Substitutions in an antibody Fv against an EthD domain-containing protein

The binder covers a largely helical surface of an EthD domain-containing protein, where glutamates and arginines lie among hydrophobic side chains, with a loop at one edge. All structures and binding outcomes here come from computation, and none has been measured.

Target sequence: MIRMLFCLHRLPSLSLEEFQTYWLETHAPLVARHAPTIGLALYRQHHRLDDPVLGGLLKGRLADQPFDGVAELGWNSEADLLGSGHDPARRTANRELFEDEQRFIDLPRSPIFFARSHTIVGG

Starting design: VH: QVELVQSGAEVKKPGESLKISCKGSGYTFTLYPIGWVRQAPGKGLEWMGIIIPIIDIIRYSPSFQGQVTISADKSISTAYLQWSSLKASDTAMYYCATPWKSPTYFEYWGQGTLVTVSS VL: DIALTQPASVSGSPGQSITISCTGTSSDVGNLNFLSWYQQHPGKAPKLMIYDVSRRPSGVSNRFSGSKSGNTASLTISGLQAEDEADYYCSSYVYKRSSYVFGGGTKLTVL

The predicted pose of the binder on its target:
């Protein structure tokens, strides 16, 4: 399965709570509706926890500002990811998803990349 | 064709319970939120709340929190609005509506259910 | 409580252009970026006329246009017709709790 990781920063005008609410409650249903059209087999949202106890465990790390969240997308094959070259429905779906991303994501600050996953522990 | 069909008009007395329905057809029900909107006679539209079936979340307007119950039965593509004890002030038209192309507005609306509560 | 304020009524004659205003009075509605307009004829469900400030759904006449300036959105109806006589509501999405707000509504009378 090919993964895509979208590491999100919220629009400057949004609080973390506002961003997380839109992402899960408004954007996620839109992704689910388009999943068959874009060949998507997996969609997970990783929301940043803003817990002082958990945050305290990270104080020894010298990292940049954390992302507000990470979207994890998966395709069973490169063929499912790429689709056909002449698919108006796929183009419409991708346009609608991109338009909605602009409503809550600071796109220039939100890196995105393809990945292969290796499970070392867990199931 | 996307369609939201609501249950028929109701005439009730104060203190009675009521459950009205909104059945979605022509689409995959669980993939779309269902909102409820009240309109009292001669008054404007008021958003009451929304159910998002795919993630099992229900949100209420602060004005309606604890006043009504929103629910859904995914197996029959139906959302519900329910009162445990009706008041005369619950007399209104009730619409269900769903976002479609964009999550930020309601594109499809049910025909409305008129609820009349009189002593 | 009311986060969006509309005039109670407006009127115009056939062929004229009229404008209905919607003013944001709460930080919850922000800069009105998700402002929509609904038309409602008596006894009918609301119909979406404008979304995202200025976009028209398929099947809505180009006589209907939307704009905003500062904290005020406007619905403009050009070439006013008798069937435009209806109630008009502005509405905004609110990020907090995936919620929505409606303005109080404006009754348009065509003279």
């Amino acid at each position: 399965m090919i993964r895509m990781l979208f590491c999100l920063h919220r629009l400057p005008s949004l609080s973390l709570e506002e961003f997380q609410t839109y992402w899960l409650e408004t954007h996620a249903p839109l992704v689910a509706r388009h999943a068959p059209t874009i060949g998507l087999a997996l969609y997970r949202q990783h929301h940043r926890l803003d817990d002082p106890v958990l945050g305290g465990l990270l104080k020894g790390r010298l990292a940049d500002q954390p992302f507000d969240g990470v979207a994890e997308l998966g395709w069973n094959s490169e063929a499912d990811l790429l689709g056909s070259g002449h698919d108006p429905a796929r183009r419409t779906a991708n346009r609608e998803l991109f338009e909605d991303e602009q409503r809550f994501i600071d796109l220039p600050r939100s890196p995105i990349f393809f990945a292969r996953s290796h499970t070392i522990v867990g199931g | 064709q996307v369609e939201l069909v609501q249950s028929g008009a109701e005439v009730k007395k104060p203190g009675e319970s009521l459950k009205i329905s909104c059945k979605g057809s022509g689409y995959t029900f669980t993939l779309y939120p269902i909102g409820w909107v009240r309109q009292a006679p001669g008054k404007g539209l008021e958003w009451m709340g929304i159910i998002i079936p795919i993630i099992d979340i229900i949100r209420y307007s602060p004005s309606f929190q604890g006043q009504v119950t929103i629910s859904a039965d995914k197996s029959i593509s139906t959302a519900y609005l329910q009162w445990s004890s009706l008041k005369a002030s619950d007399t209104a038209m009730y619409y269900c509506a769903t976002p479609w192309k964009s999550p930020t507005y309601f594109e499809y609306w049910g025909q409305g259910t008129l609820v009349t509560v009189s002593s | 409580d009311i986060a969006l304020t509309q005039p109670a009524s407006v009127s115009g004659s056939p062929g004229q252009s009229i404008t209905i205003s919607c003013t944001g009075t709460s930080s919850d509605v922000g800069n009105l970026n998700f402002l929509s307009w609904y038309q409602q004829h008596p006894g009918k469900a609301p119909k979406l006329m404008i979304y995202d400030v200025s976009r028209r759904p398929s099947g809505v006449s180009n006589r209907f246009s939307g704009s905003k300036s500062g904290n005020t959105a406007s619905l403009t109806i050009s070439g006013l017709q008798a069937e435009d006589e209806a109630d008009y509501y502005c509405s905004s999405y609110v990020y907090k709790r995936s919620s929505y707000v409606f303005g109080g509504g404006t009754k348009l009378t065509v003279l």

Numbering runs sequentially along each chain, without an antibody numbering scheme. Binder residues are marked VH or VL. Each variant is built on and compared with the template, the best design so far.

1. Q: Which better describes VH p.Ile55Val: a stronger predicted binder than the template, or a weaker one? A: Neither; the two are about equal. In CDR-H2, isoleucine rests against target Leu24 and Glu25. Valine, one carbon smaller, reaches only the leucine, so the glutamate contact seems dispensable at this position. The starting design remains the template.

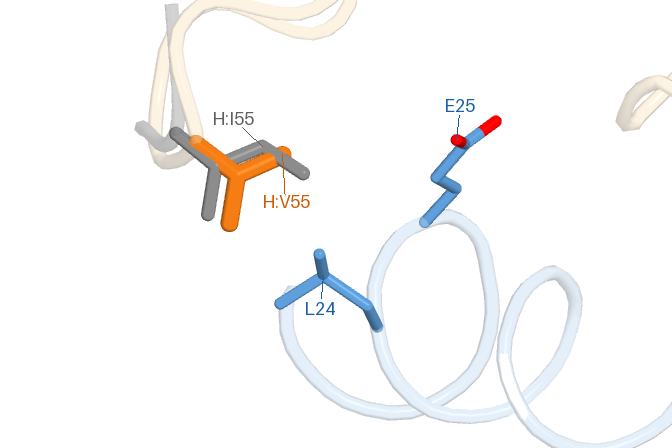
VH p.Ile55Val, with the old side chain in gray, the new one in orange, and target Leu24 and Glu25 in blue. Dashes in these pictures mark polar contacts in a single prediction; a bond that most other predictions lack is treated as absent in the text.

2. Q: Where does VL p.Asp52Tyr belong: stronger binder, weaker binder, or no change? A: Much weaker, by prediction. The CDR-L2 aspartate forms a salt bridge with target Arg103. With tyrosine, no reliable complex emerges, plausibly because a bulky neutral ring cannot replace that charge pairing.

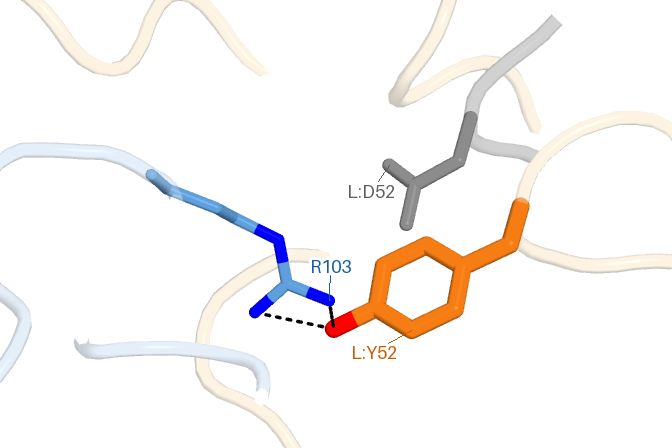
VL p.Asp52Tyr beside target Arg103.

3. Q: How would VH p.Ile57His/VL p.Tyr93Val change engagement with the target? A: It greatly weakens predicted engagement. In the template, VH Ile57 lies against target Glu25, while VL Tyr93 in CDR-L3 touches target Tyr22 and hydrogen-bonds to Thr26. The variant cannot be placed with confidence, and neither substitution can be blamed separately.

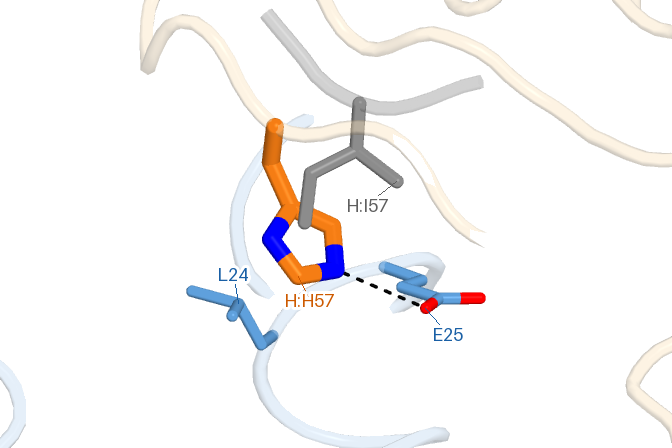
VH p.Ile57His near target Leu24 and Glu25.

4. Q: Is VH p.Ile55Phe/VL p.Tyr93Val a stronger or a weaker binder? A: Neither; it is predicted to bind about equally. Valine gives up the tyrosine's contacts, while phenylalanine keeps target Leu24 and trades Glu25 for Ala28 and Pro29. VH Ile54 loses that proline, but VH Lys101 and Thr104 pick up target Glu96 and Arg103. Gains may offset losses, and the template stays.

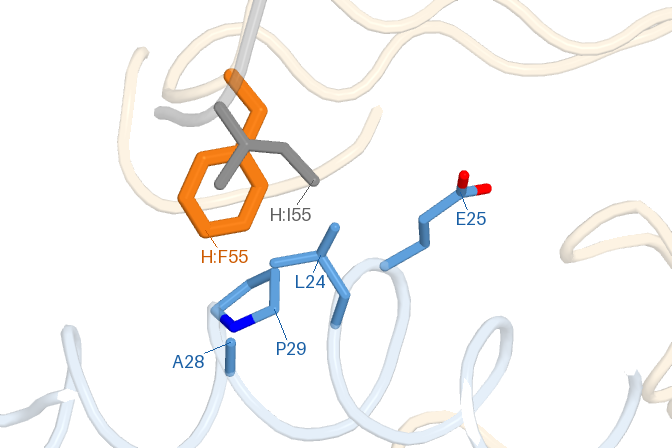
VH p.Ile55Phe with target Leu24, Glu25, Ala28 and Pro29.

5. Q: Which bin fits VL p.Tyr95Gln: stronger, weaker, or no change? A: Far weaker predicted binding. This CDR-L3 tyrosine nestles against target Leu14, Glu18 and Tyr22 and hydrogen-bonds to the Arg103 backbone. Glutamine yields no dependable pose; it can form hydrogen bonds but probably cannot replace the ring's broad surface.

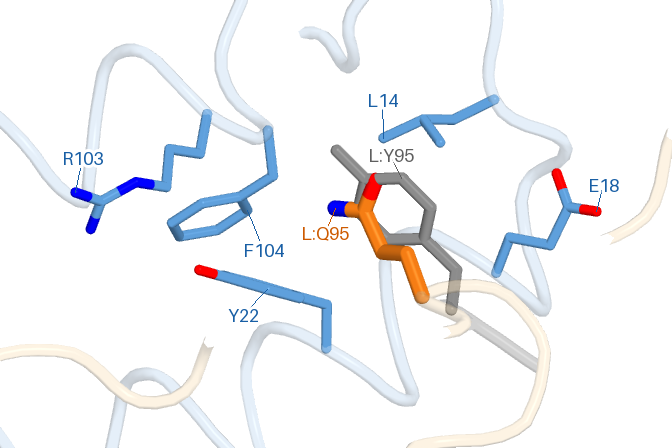
VL p.Tyr95Gln among target Leu14, Glu18, Tyr22 and Arg103.

6. Q: What would VL p.Tyr95Arg do to engagement? A: It weakens modelled engagement. Arginine offers length and a flat end group, but it is charged and more flexible than the tyrosine that meets target Leu14 and Tyr22. The variant's placement is too uncertain to say which contacts survive.

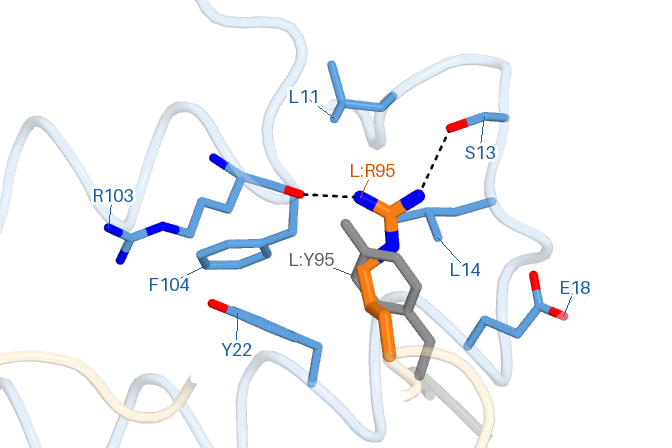
VL p.Tyr95Arg near target Leu14, Glu18, Tyr22 and Arg103.

7. Q: Does VL p.Tyr95Ser make a stronger binder or a weaker one? A: A much weaker one is predicted, with no trustworthy pose. Serine keeps a hydroxyl but is presumably too short to reach the target Arg103 backbone or fill the ring's space.

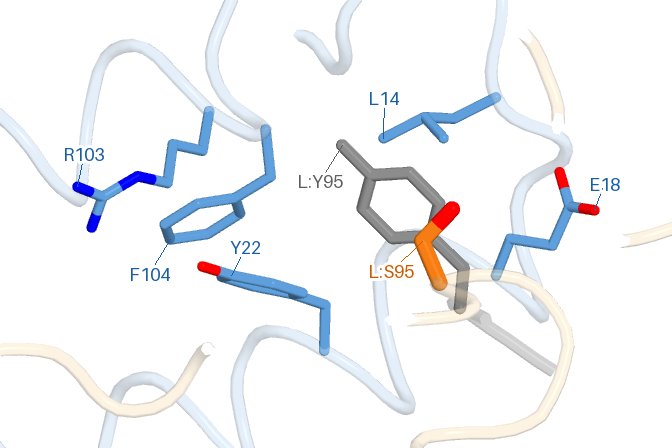
VL p.Tyr95Ser with target Leu14, Glu18, Tyr22 and Arg103.

8. Q: How should VH p.Ile52Tyr be sorted: stronger, weaker, or no change? A: Essentially no predicted change. Both side chains lean on target Glu25 from CDR-H2. There appears to be room for a ring, but it finds no additional partner and is not carried forward.

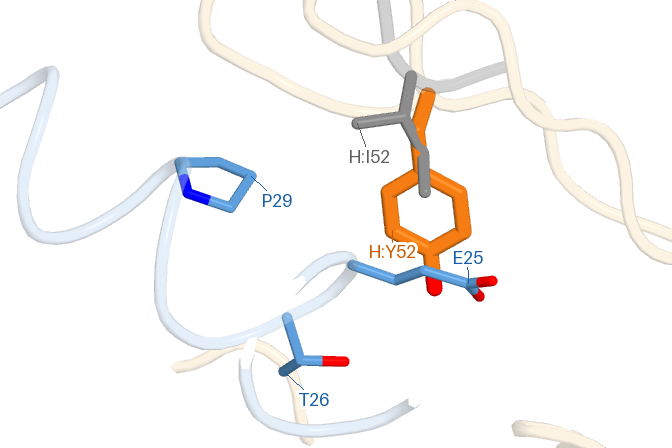
VH p.Ile52Tyr beside target Glu25, Thr26 and Pro29.

9. Q: How would VH p.Leu31Val/p.Ile55Val alter engagement? A: It greatly strengthens predicted engagement and becomes the template. VH Val31 in CDR-H1 retains leucine's contacts with target Ala32 and Arg33, including a backbone hydrogen bond to the arginine. VH Val55 again keeps only target Leu24. New packing joins VH Pro33 to target Pro29, VH Ile57 to target Leu24, and VH Arg59 to target Glu25. Since VH p.Ile55Val alone is neutral, the gain points to VH Val31, by itself or in combination. Its shorter side chain may let the loops settle closer.

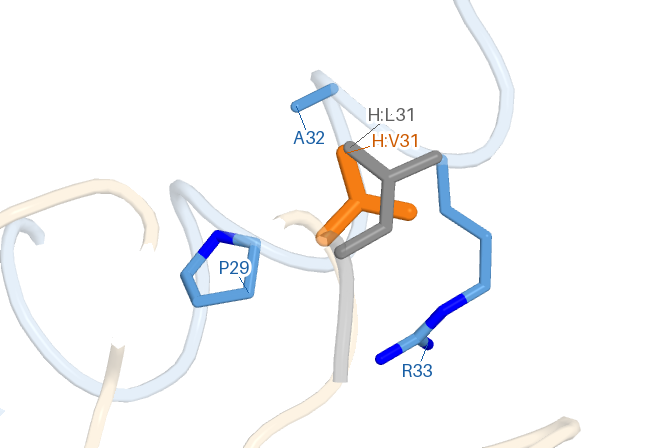
VH p.Leu31Val with target Pro29, Ala32 and Arg33.

10. Q: Is VH p.Val31Asp/p.Ile54Val stronger or weaker than this template? A: Weaker, as computed. Aspartate still touches target Arg33 but loses Ala32 and the backbone hydrogen bond, while VH Val54 keeps target Pro29. The contacts suggest that VH position 31 prefers a nonpolar group despite the nearby arginine, although the two substitutions are not separated.

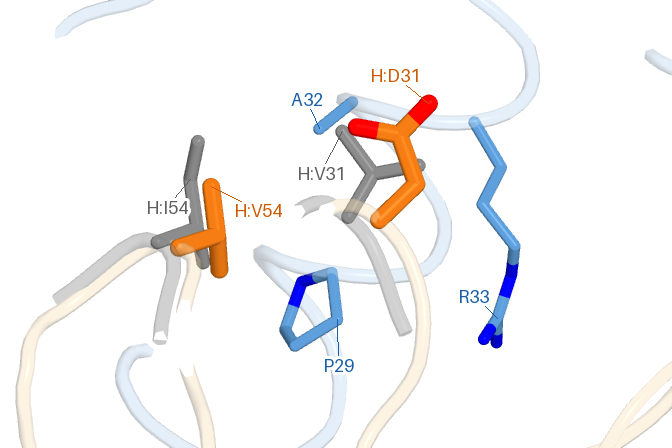
VH p.Val31Asp/p.Ile54Val near target Pro29, Ala32 and Arg33.

11. Q: Where does VH p.Arg59Val/p.Ser102Gln fall: stronger, weaker, or no change? A: Far weaker in the prediction. The template's VH Arg59 forms a salt bridge with target Glu25, and VH Ser102 in CDR-H3 hydrogen-bonds to target Arg103. No convincing complex remains. Lost charge, crowding by glutamine, or both could be responsible.

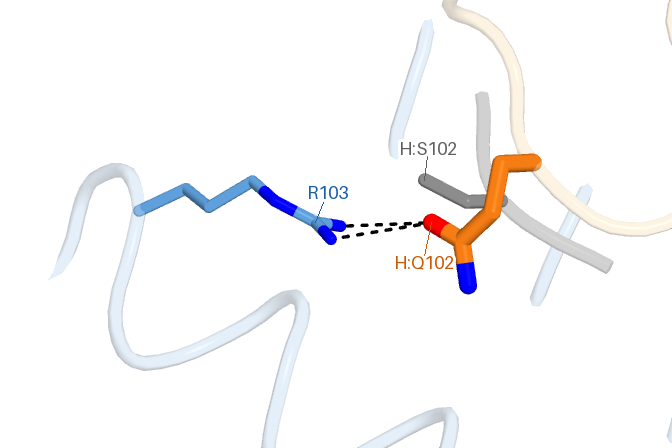
VH p.Ser102Gln beside target Arg103.

12. Q: How would VH p.Arg59Tyr alone affect engagement? A: It sharply weakens predicted engagement. The pose is again uncertain, now with VH Ser102 intact. Both replacements at this CDR-H2 position remove the positive charge, which suggests that pairing with target Glu25 matters.

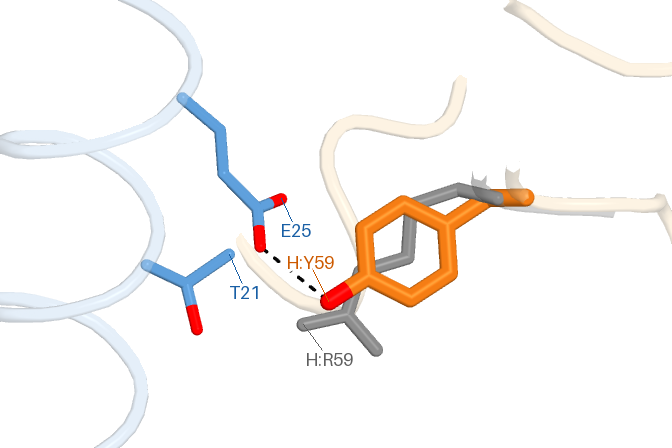
VH p.Arg59Tyr with target Thr21 and Glu25.

13. Q: Which describes VH p.Pro99Tyr/VL p.Tyr93Val: stronger or weaker? A: A weaker predicted binder. In CDR-H3, tyrosine presses against target Arg33, which proline only grazes. VL Val93, however, loses the hydrogen bond to target Thr26 and scarcely reaches Tyr22. New contacts from VH Lys101 to target Glu96 and VL Lys96 to target Glu18 apparently cannot compensate. The cost may lie in the missing VL ring or in losing proline's rigidity.

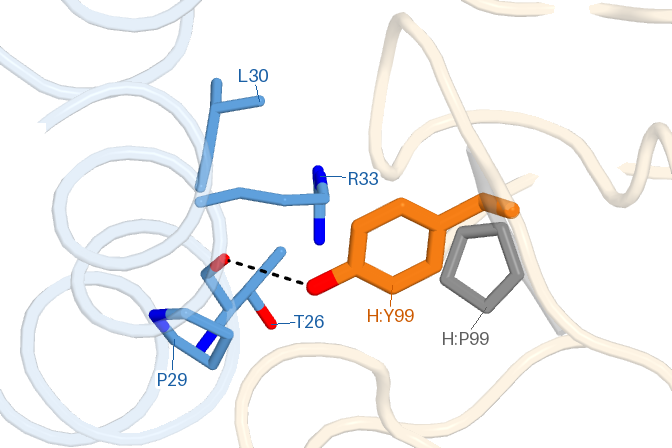
VH p.Pro99Tyr among target Thr26, Pro29, Leu30 and Arg33.

14. Q: Which bin takes VH p.Thr104Val: stronger, weaker, or no change? A: Stronger predicted binding, making it the template. Threonine in CDR-H3 touches target Arg103, whereas valine meets Tyr22. VH Pro103 also gains target Leu30, while VL Ser98 loses its packing against target Glu25. Exchanging a hydroxyl for a methyl probably suits the neighboring aromatic ring.

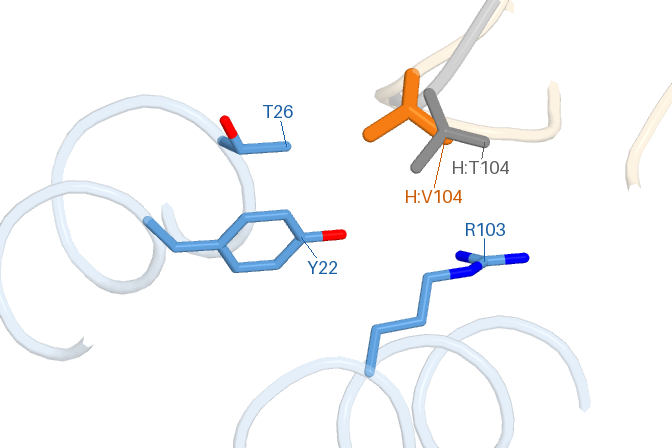
VH p.Thr104Val near target Tyr22, Thr26 and Arg103.

15. Q: What would VH p.Trp100Asp do to engagement? A: It strengthens computed engagement and is carried forward. Either CDR-H3 residue makes a backbone hydrogen bond to target Arg33. Elsewhere, VH Val104 adds packing against target Arg103, and VL Tyr93 against target Thr26. A negative charge near the arginine may help, but no salt bridge appears, so the local contacts leave the gain unexplained.

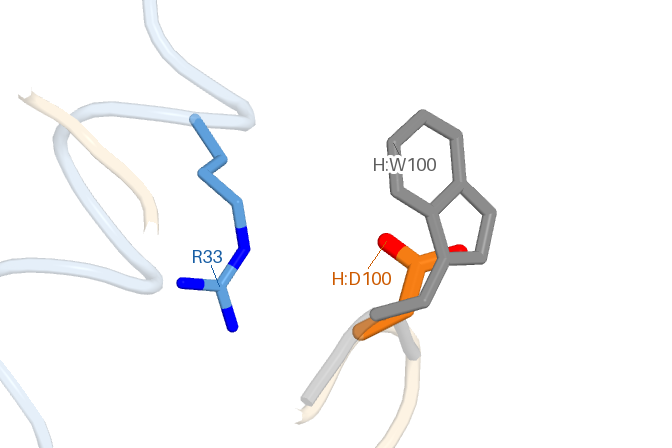
VH p.Trp100Asp beside target Arg33.

16. Q: On this template, is VL p.Tyr95Arg a stronger binder or a weaker one? A: Again a weaker one, by prediction. Arginine keeps target Leu14, Tyr22 and the bond to the Arg103 backbone, and adds a hydrogen bond to Ser13. It loses target Glu18, which VL Lys96 now touches. The extra bond seems a poor trade for a rigid aromatic ring.

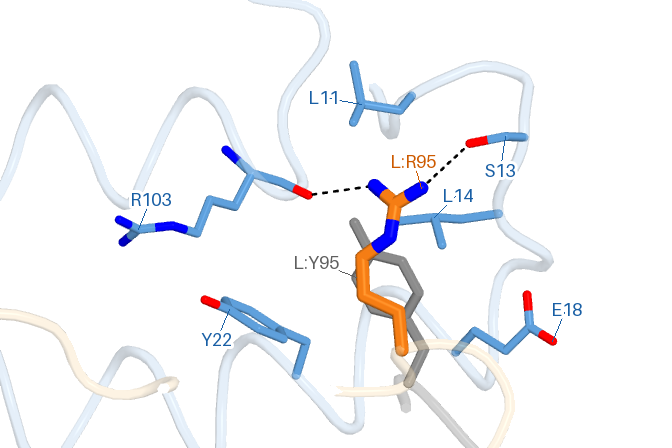
VL p.Tyr95Arg with target Ser13, Leu14, Glu18, Tyr22 and Arg103.

The best design overall is variant 15, carrying VH p.Leu31Val/p.Ile55Val/p.Trp100Asp/p.Thr104Val with VL unchanged. Its interface is confidently modelled, and it is predicted to bind far better than the starting design.

Final design: VH: QVELVQSGAEVKKPGESLKISCKGSGYTFTVYPIGWVRQAPGKGLEWMGIIIPIVDIIRYSPSFQGQVTISADKSISTAYLQWSSLKASDTAMYYCATPDKSPVYFEYWGQGTLVTVSS VL: DIALTQPASVSGSPGQSITISCTGTSSDVGNLNFLSWYQQHPGKAPKLMIYDVSRRPSGVSNRFSGSKSGNTASLTISGLQAEDEADYYCSSYVYKRSSYVFGGGTKLTVL

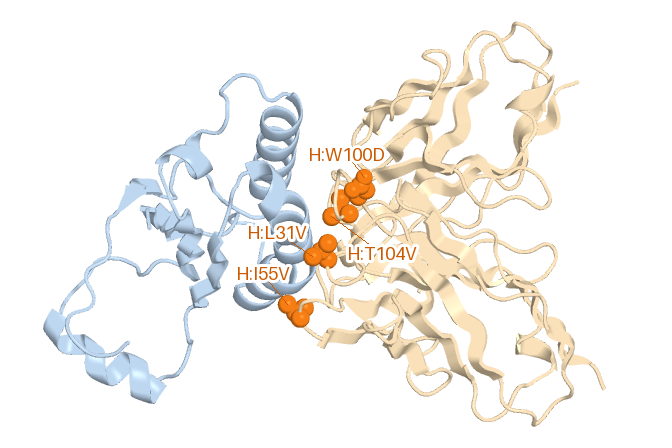
The final complex, with the target in pale blue, the binder in pale orange, and side chains that differ from the start as orange spheres.

For this target, the predictions favor three anchors: a positive VH Arg59 facing target Glu25, a negative VL Asp52 facing target Arg103, and an aromatic VL Tyr95 against target Leu14, Glu18 and Tyr22. Around them, they favor compact, nonpolar valines at VH 31 and 104, and aspartate over tryptophan at VH 100. VH 52 and 55 tolerate some variation in hydrophobic size. VL Tyr93 is reasonable to keep, although its replacement is never tested alone. The main things to avoid are neutral residues at either of those two salt bridges and the loss of the ring at VL 95.